Design review of a minibinder against an FkbM family methyltransferase

The starting design is a helical minibinder of 70 residues. Its first and third helices rest on beta strands, neighbouring loops and a helical segment of the target, an FkbM family methyltransferase from Gammaproteobacteria. All structures and binding effects described here are computed predictions, not measurements.

Target sequence: MQIHGIHLIEQDDMVIRHQKKTGQPFESESVDAWQLACLSGGIVFDVGAYTGLYALLAAKQGACVFAFEPNPAVFARLNENIDNNQFEGCGQIFAKQMAVSDVVGQCALVVNPRVQLTSGGAVVAGTGITTVTIDMLEVQDQIAAIKIDVEGHECAVIRGALATLRRCMPLIITEALNDAALRDQCSLLEPLGYTHTKADQWNIIWRPELH

Starting binder: MSMKDAQKILNDLIDDPDFFKDIVASFSDADKSEEFKKIIKMIKNLKVLLSPEEKEKFDKNEEKVKKVKF

Predicted starting complex, target first:
Amino acid sequence: MQIHGIHLIEQDDMVIRHQKKTGQPFESESVDAWQLACLSGGIVFDVGAYTGLYALLAAKQGACVFAFEPNPAVFARLNENIDNNQFEGCGQIFAKQMAVSDVVGQCALVVNPRVQLTSGGAVVAGTGITTVTIDMLEVQDQIAAIKIDVEGHECAVIRGALATLRRCMPLIITEALNDAALRDQCSLLEPLGYTHTKADQWNIIWRPELH
Amino acid sequence: MSMKDAQKILNDLIDDPDFFKDIVASFSDADKSEEFKKIIKMIKNLKVLLSPEEKEKFDKNEEKVKKVKF
């Protein structure tokens, strides 16, 4: 099935289910901002990539995507969707089966066992999943955008990226399911010079304040 | 040279032992260049994103050459 011009395998995909249920394009405000930011090319981080909608959208714009998805079943589907889409430009996706956090090490992932391809896995203390930080990569390239959708782990991802964010000030899309989550994200991003707008019910779009 | 280029080189270093030899020879001739030093640094940083299987393949190919380590 196509969503925003991307081919996704329909079986068990929560993005496809949402679009079929609502009859509306999935997250159209966030997708529009994302596609516009990715037009510059450069590096894109898709943290919590799920089945690949945002990673594939970025790659179609010519971006080089580093996509992170720690759930093994979801990661397998991500790679299948990457293989089923072709890019006529310089776009590329490097998929990594890891969690992004504020520390390098190990964690565990708690998932709803009743959902075949869950979009909502909680990162908890434990082992089995490798954690990395964005800052450990010491990226010197232009970063066009970062999406962070990791089911309540967003602030850890941001803390592990502060040096990179200070240097690049990319567009950031996060999820915040309540006012407390948004306040915690504000406390990390506003000191860097970000402002935000709300999009698509739960998404927050962060942009550098214009002067 | 970009992080995209470094990731592509790293993938080839993992997948092709003959490419590993060719790249090491090229680095030896240009190892004092600031551009090649940046590429080596980027590859070292990207190695942290390798799976255990990819790391094993990389280490096996690197050991065969023994002249340059990343």

On binder helix 1, Met3 lies against target Phe66, Leu137 and Val139, Lys4 meets target Cys64 and hydrogen-bonds to the target's Cys90 backbone, and Gln7 covers target Phe66 and Phe94 while hydrogen-bonding to target Lys96. On helix 3, Lys41 forms a salt bridge with target Glu138, and Asn45 hydrogen-bonds to the target's Leu137 backbone. Binder Leu46 touches target Phe66, Val48 touches target Met136, and Leu49 sits among target Phe68, Lys96, Met98, Val132 and Leu137.

Each variant is built on and compared with the baseline, the best design so far. Residues belong to the binder unless assigned to the target.

1. Isoleucine in place of Lys4, lysine in place of Gln7, leucine in place of Val48 and proline in place of Leu49 are predicted to weaken binding greatly. No reliable pose emerges. Proline probably disturbs helix 3 and gives up leucine's hydrophobic contacts, although its effect is not isolated.

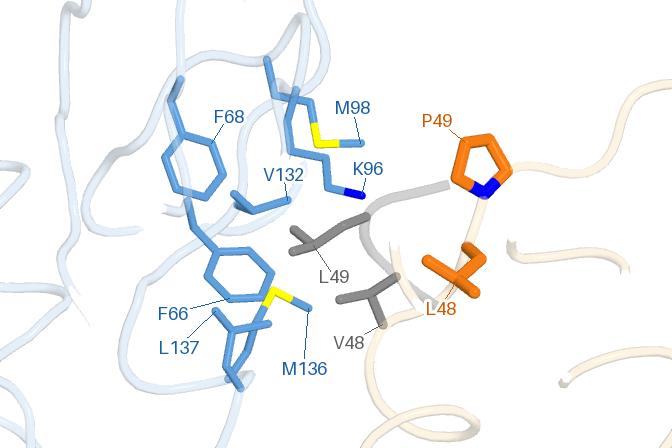
Pro49 and Leu48 overlaid on the baseline pose near target Phe68, Met98 and Met136, with old side chains gray, new ones orange and target residues blue. In every panel, a dashed line is a polar contact in that particular model; the description keeps to bonds found in a majority of the models.

2. With isoleucine in place of Met3, serine in place of Lys41, methionine in place of Val48 and phenylalanine in place of Leu49, predicted engagement is sharply reduced. The binder's placement becomes uncertain. Serine cannot keep the salt bridge to target Glu138, and phenylalanine may fit leucine's site poorly.

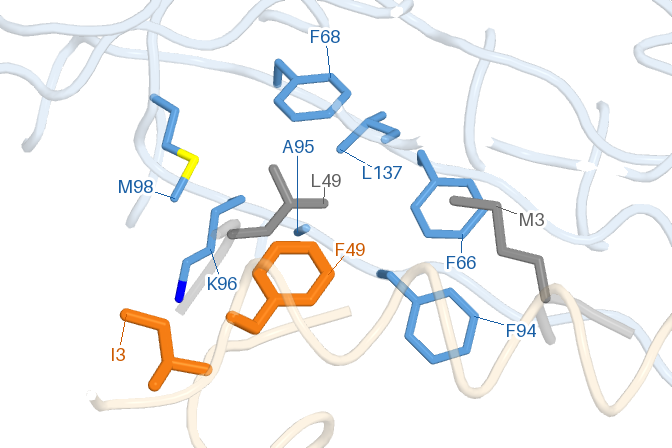
The Phe49 and Ile3 replacements, with target Phe66, Phe68, Phe94 and Leu137.

3. Arginine in place of Lys4, isoleucine in place of Lys8, phenylalanine in place of Ile23 and serine in place of Ala30 make a stronger predicted binder, which becomes the baseline. Arg4 keeps lysine's contacts and adds a hydrogen bond to target Gln92, as suits its broad, donor-rich guanidinium group. Position 8 still only grazes target Gln92 and Phe94, and positions 23 and 30 have no lasting target contact. The added bond is a plausible cause, but all four replacements carry forward together.

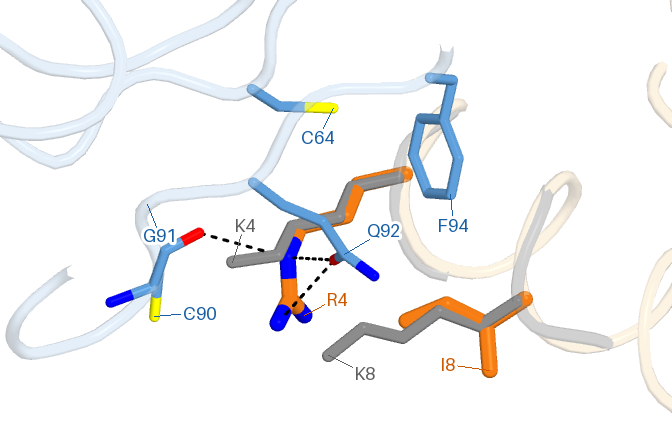
The Arg4 and Ile8 replacements, with target Cys64, Cys90, Gln92 and Phe94.

4. Isoleucine in place of Met3 and methionine in place of Gln7 leave predicted affinity about as it is, and the baseline stays. Ile3 trades target Leu137 for Ile43 and Asp141, while Met7 keeps the aromatic contacts without the bond to target Lys96. Asn45 loses its hydrogen bond, Leu46 leaves target Phe66 and Leu49 leaves target Met98. New packing may offset these losses.

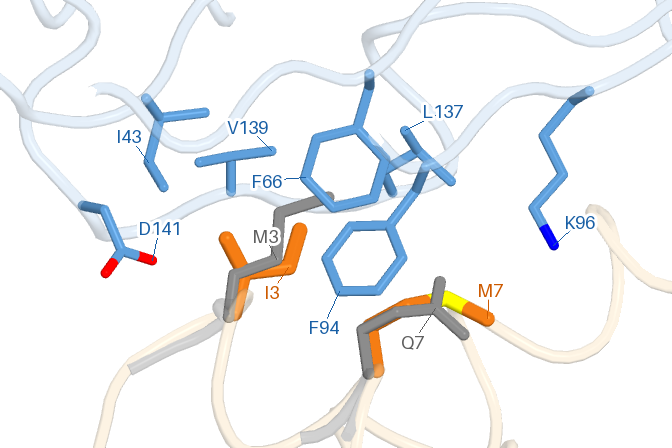
The Ile3 and Met7 replacements, with target Ile43, Phe66, Phe94 and Lys96.

5. Lysine in place of Arg4 and glutamate in place of Lys41 weaken modelled binding. Lys4 touches target Gln92 without hydrogen-bonding to it. Glu41 loses the salt bridge to target Glu138, whose negative charge it now shares. Either loss could explain the decline.

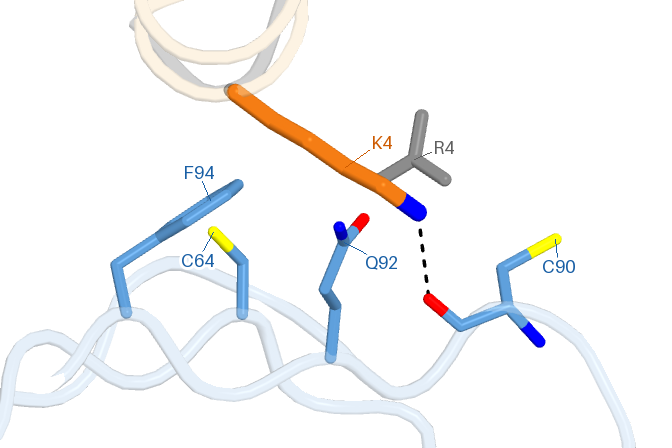
Lysine in place of Arg4, with target Cys64, Cys90 and Gln92.

6. The computed effect of aspartate in place of Ser2, tyrosine in place of Met3, isoleucine in place of Gln7 and phenylalanine in place of Leu49 is much reduced engagement. Asp2 brings a like charge near target Asp141, and Ile7 cannot hydrogen-bond to target Lys96. Phe49 exchanges target Phe66 and Lys96 for Phe94 and Met136. Tyr3 and Arg4 find new hydrogen bonds, but repulsion or altered packing apparently outweighs them.

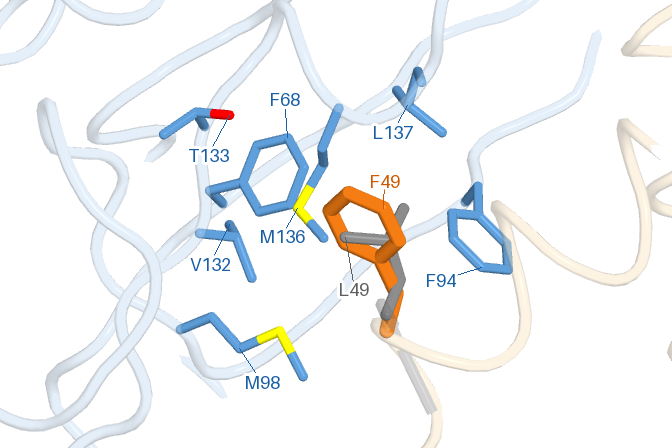
Phenylalanine in place of Leu49, with target Phe68, Phe94, Met98 and Met136.

7. Valine in place of Arg4, tryptophan in place of Gln7, phenylalanine in place of Leu46 and glutamine in place of Leu49 leave a far weaker predicted binder, with no dependable pose. Valine lacks arginine's side-chain donors, glutamine is polar for a largely hydrophobic site, and the new rings may crowd target Phe66.

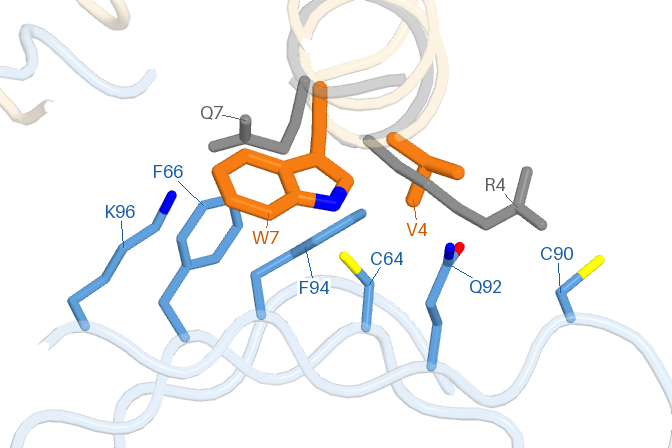
Val4 and Trp7 overlaid on the baseline pose near target Cys64, Phe66, Gln92 and Phe94.

8. Lysine in place of Asp12 and valine in place of Ile14 improve predicted affinity, and both enter the baseline. Neither helix 1 position contacts the target steadily, before or after, so their contacts do not explain the gain. An indirect effect through charge or internal packing is possible.

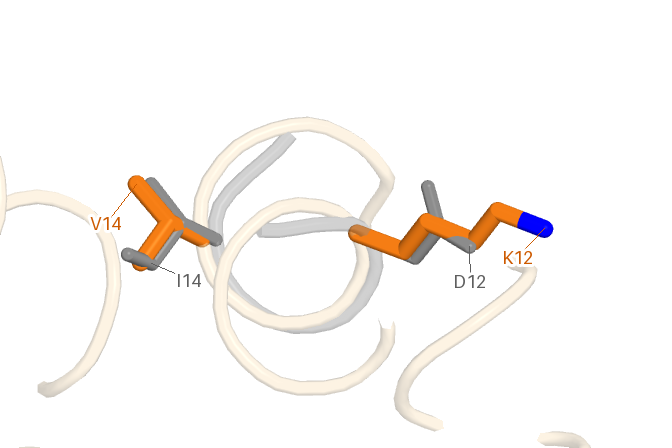
The Lys12 and Val14 replacements, with no target residue near enough to draw.

9. Alanine in place of Asn11 and leucine in place of Val48 are expected to weaken binding. Ala11 loses a marginal contact with target Phe94, while Leu48 rests on target Met136 just as valine does. These small differences offer no clear explanation.

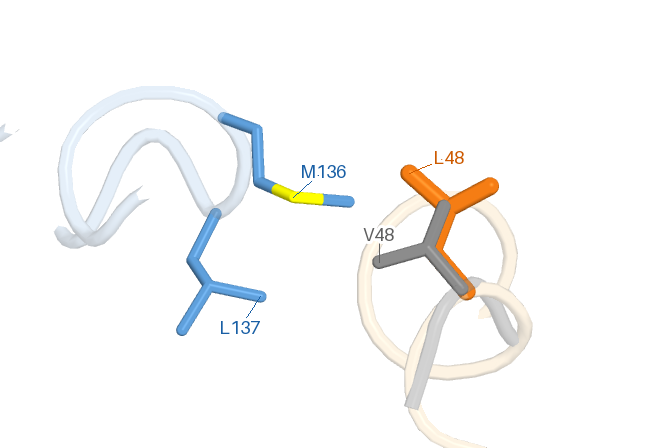
Leucine in place of Val48, with target Met136 and Leu137.

10. With histidine in place of Asn11, isoleucine in place of Lys41, serine in place of Leu49 and methionine in place of Leu50, modelled engagement falls far below the baseline. The pose is unresolved. Asn11 and Leu50 only skim the target, so the likelier causes are losing the charge at 41 and the hydrophobic bulk at 49.

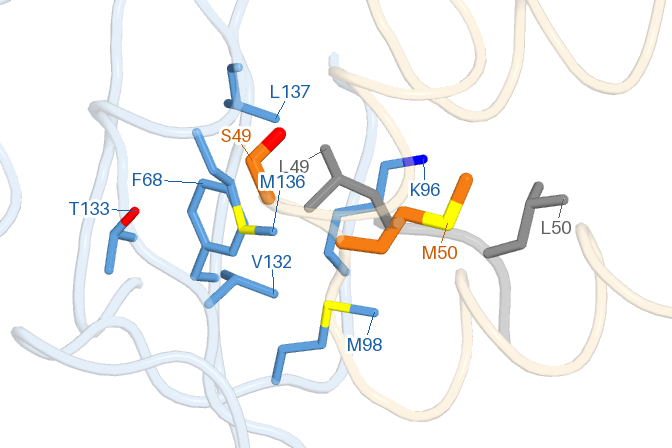
Ser49 and Met50 overlaid on the baseline pose near target Phe68, Met98 and Val132.

11. Lysine in place of Gln7, arginine in place of Lys41, serine in place of Leu49 and phenylalanine in place of Leu50 give a much weaker predicted binder, which cannot be placed reliably. Arginine preserves the charge at 41, so suspicion falls on serine underfilling leucine's site and on Lys7 repelling target Lys96.

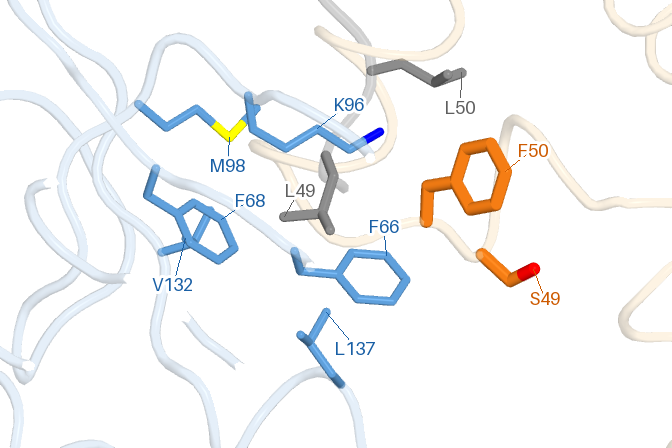
Ser49 and Phe50 overlaid on the baseline pose near target Phe66, Phe68 and Met98.

12. Histidine in place of Ser2, tyrosine in place of Met3, leucine in place of Arg4 and aspartate in place of Asn45 greatly lower computed affinity. No trustworthy pose remains. Leucine cannot reproduce arginine's hydrogen bonds, and aspartate lacks the amide donor that probably binds the target's Leu137 backbone.

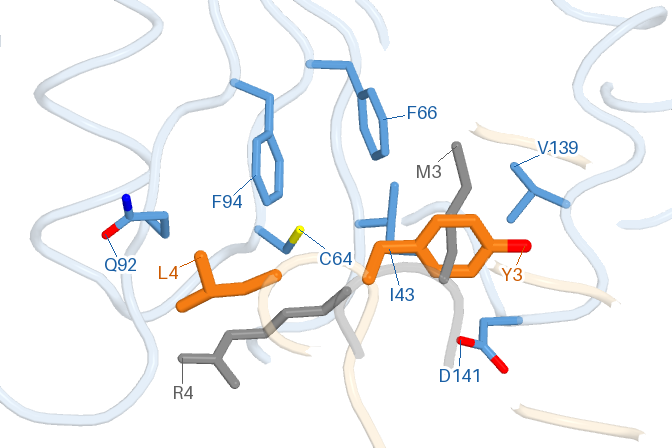
The Tyr3 and Leu4 replacements, with target Ile43, Cys64, Phe66 and Gln92.

13. Tryptophan in place of Gln7, leucine in place of both Asn11 and Lys41, and tyrosine in place of Asn45 severely weaken predicted binding. The arrangement of the complex is uncertain. The polar partners of target Lys96, Glu138 and the Leu137 backbone all change at once, and hydrophobic bulk seems a poor substitute.

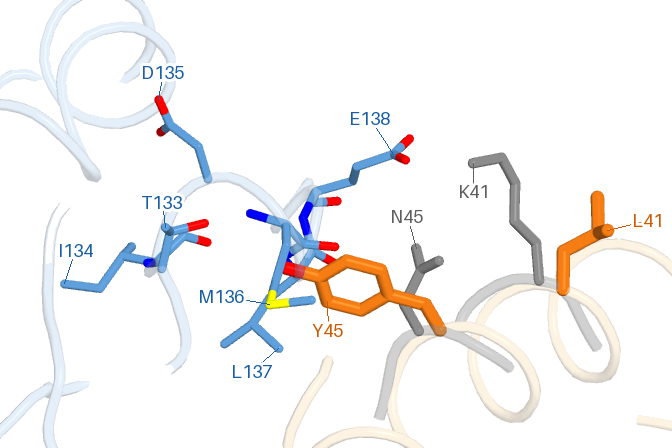
Tyr45 and Leu41 overlaid on the baseline pose near target Met136, Leu137 and Glu138.

14. With histidine in place of Arg4 and arginine in place of Gln7, predicted engagement drops steeply. No convincing pose appears, even with helix 3 unchanged. Histidine may be too short to span target Cys90 and Gln92, and Arg7 would put positive charge beside target Lys96.

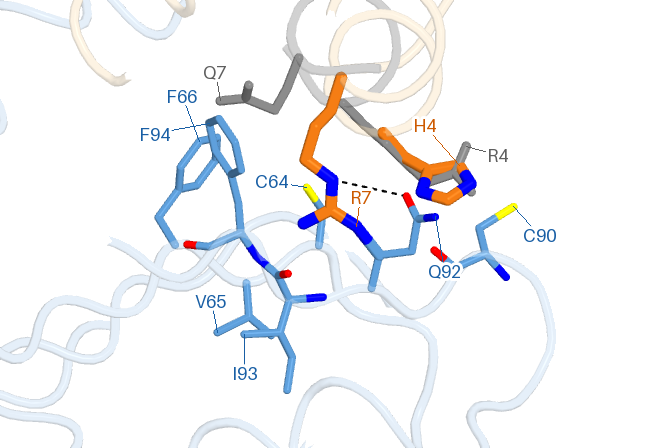
The His4 and Arg7 replacements, with target Phe66, Cys90, Gln92 and Phe94.

15. Isoleucine in place of Met3, glutamate in place of Arg4, lysine in place of Gln7 and arginine in place of Lys57 leave a far weaker modelled binder, without a settled pose. Ile3 is tolerated in variant 4, and Lys57 on helix 4 has no persistent target contact. That points tentatively to the charge reversal at 4 or the new charge at 7.

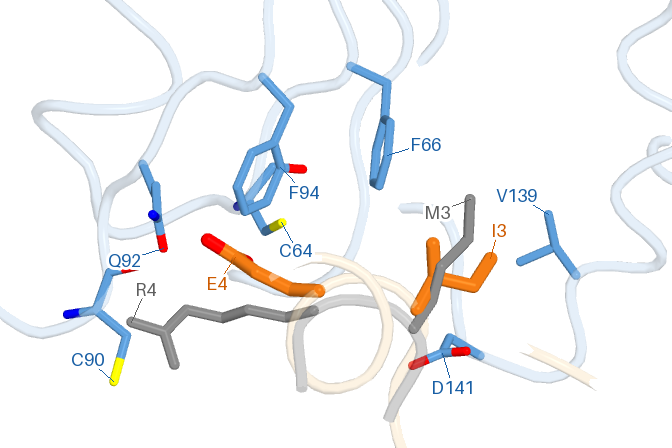
Ile3 and Glu4 overlaid on the baseline pose near target Phe66, Cys90, Gln92 and Val139.

16. Asparagine in place of Arg4 and alanine in place of Leu46 sharply reduce expected affinity. The binder has no well-defined position. Both side chains shorten, so Asn4 probably cannot reach arginine's partners, nor Ala46 target Phe66.

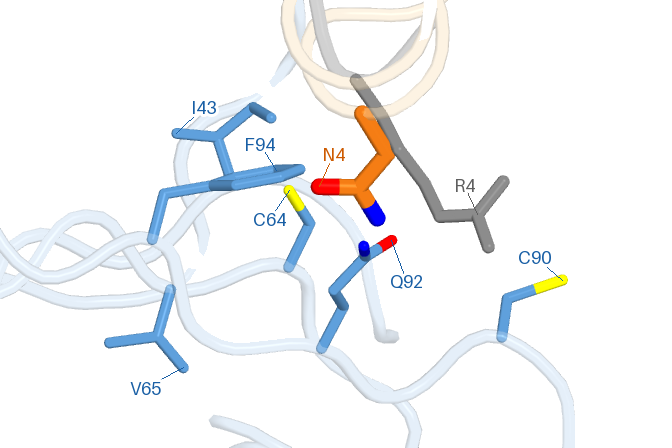
Asparagine in place of Arg4, with target Cys64, Cys90 and Gln92.

17. Leucine in place of Ile8 and asparagine in place of Leu46 are predicted to weaken binding. Leu8 now settles against target Phe94, but polar Asn46 loses target Phe66. The hydrophobic contact lost at 46 may be worth more than the one gained at 8.

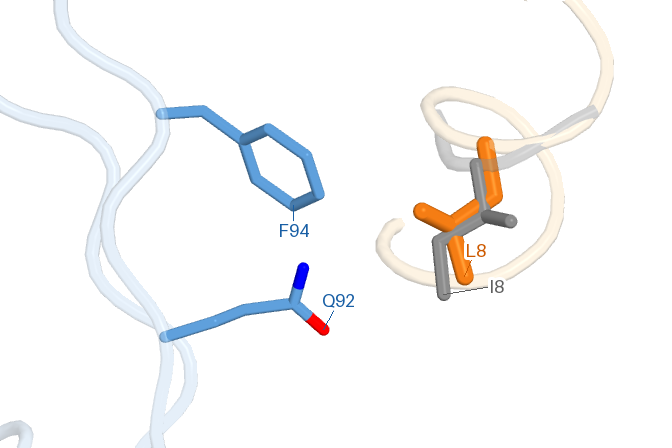
Leucine in place of Ile8, with target Gln92 and Phe94.

18. With alanine in place of Met3 and serine in place of Val48, computed engagement is reduced. Ala3 keeps the backbone hydrogen bond to target Asp141 but trades target Phe66, Leu137 and Val139 for Ile43. Ser48 still meets target Met136, while Leu49 loses target Phe66. Fresh contacts from Met1 to target Gly42, Ile43 and Cys64 apparently fail to make up for the lost packing.

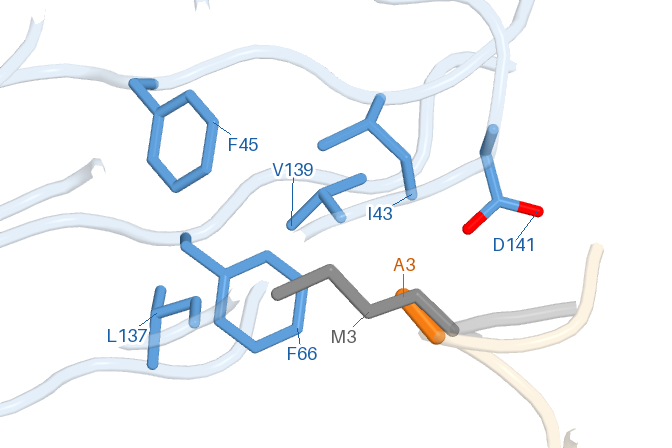
Alanine in place of Met3, with target Ile43, Phe66, Leu137 and Val139.

The best design overall is variant 8, predicted to bind far better than the start and with a confidently modelled interface. It carries Arg4, Ile8, Phe23 and Ser30 from variant 3, plus Lys12 and Val14.

Final binder: MSMRDAQIILNKLVDDPDFFKDFVASFSDSDKSEEFKKIIKMIKNLKVLLSPEEKEKFDKNEEKVKKVKF

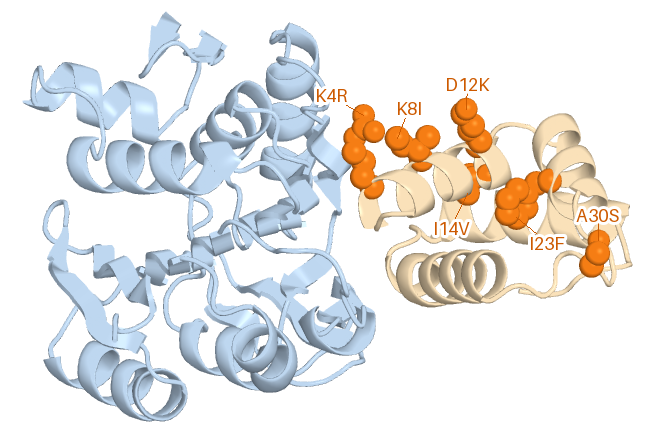
The final complex, with the target pale blue, the binder pale orange and side chains that differ from the start as orange spheres.

Against this target, the predictions favor aliphatic packing edged by polar contacts, although no replacement is tested alone. Met3, Leu46 and Leu49 cover the hydrophobic surface around target Phe66, Phe68 and Leu137, with Val48 beside target Met136. At the edges, they favor arginine at 4 for target Cys90 and Gln92, lysine at 41 for target Glu138, and asparagine at 45 for the target's Leu137 backbone. Position 7 suits a neutral, flexible side chain: glutamine, or methionine when paired with Ile3.

The predictions argue against replacing Arg4 or Leu49, shrinking Met3 to alanine, or making position 46 small or polar. They also disfavor variants with positive charge or tryptophan at 7, or negative charge at 2 or 41, near target Asp141 and Glu138. Positions outside the interface deserve attention too, since Lys12 and Val14 together improve predicted binding without steady target contact.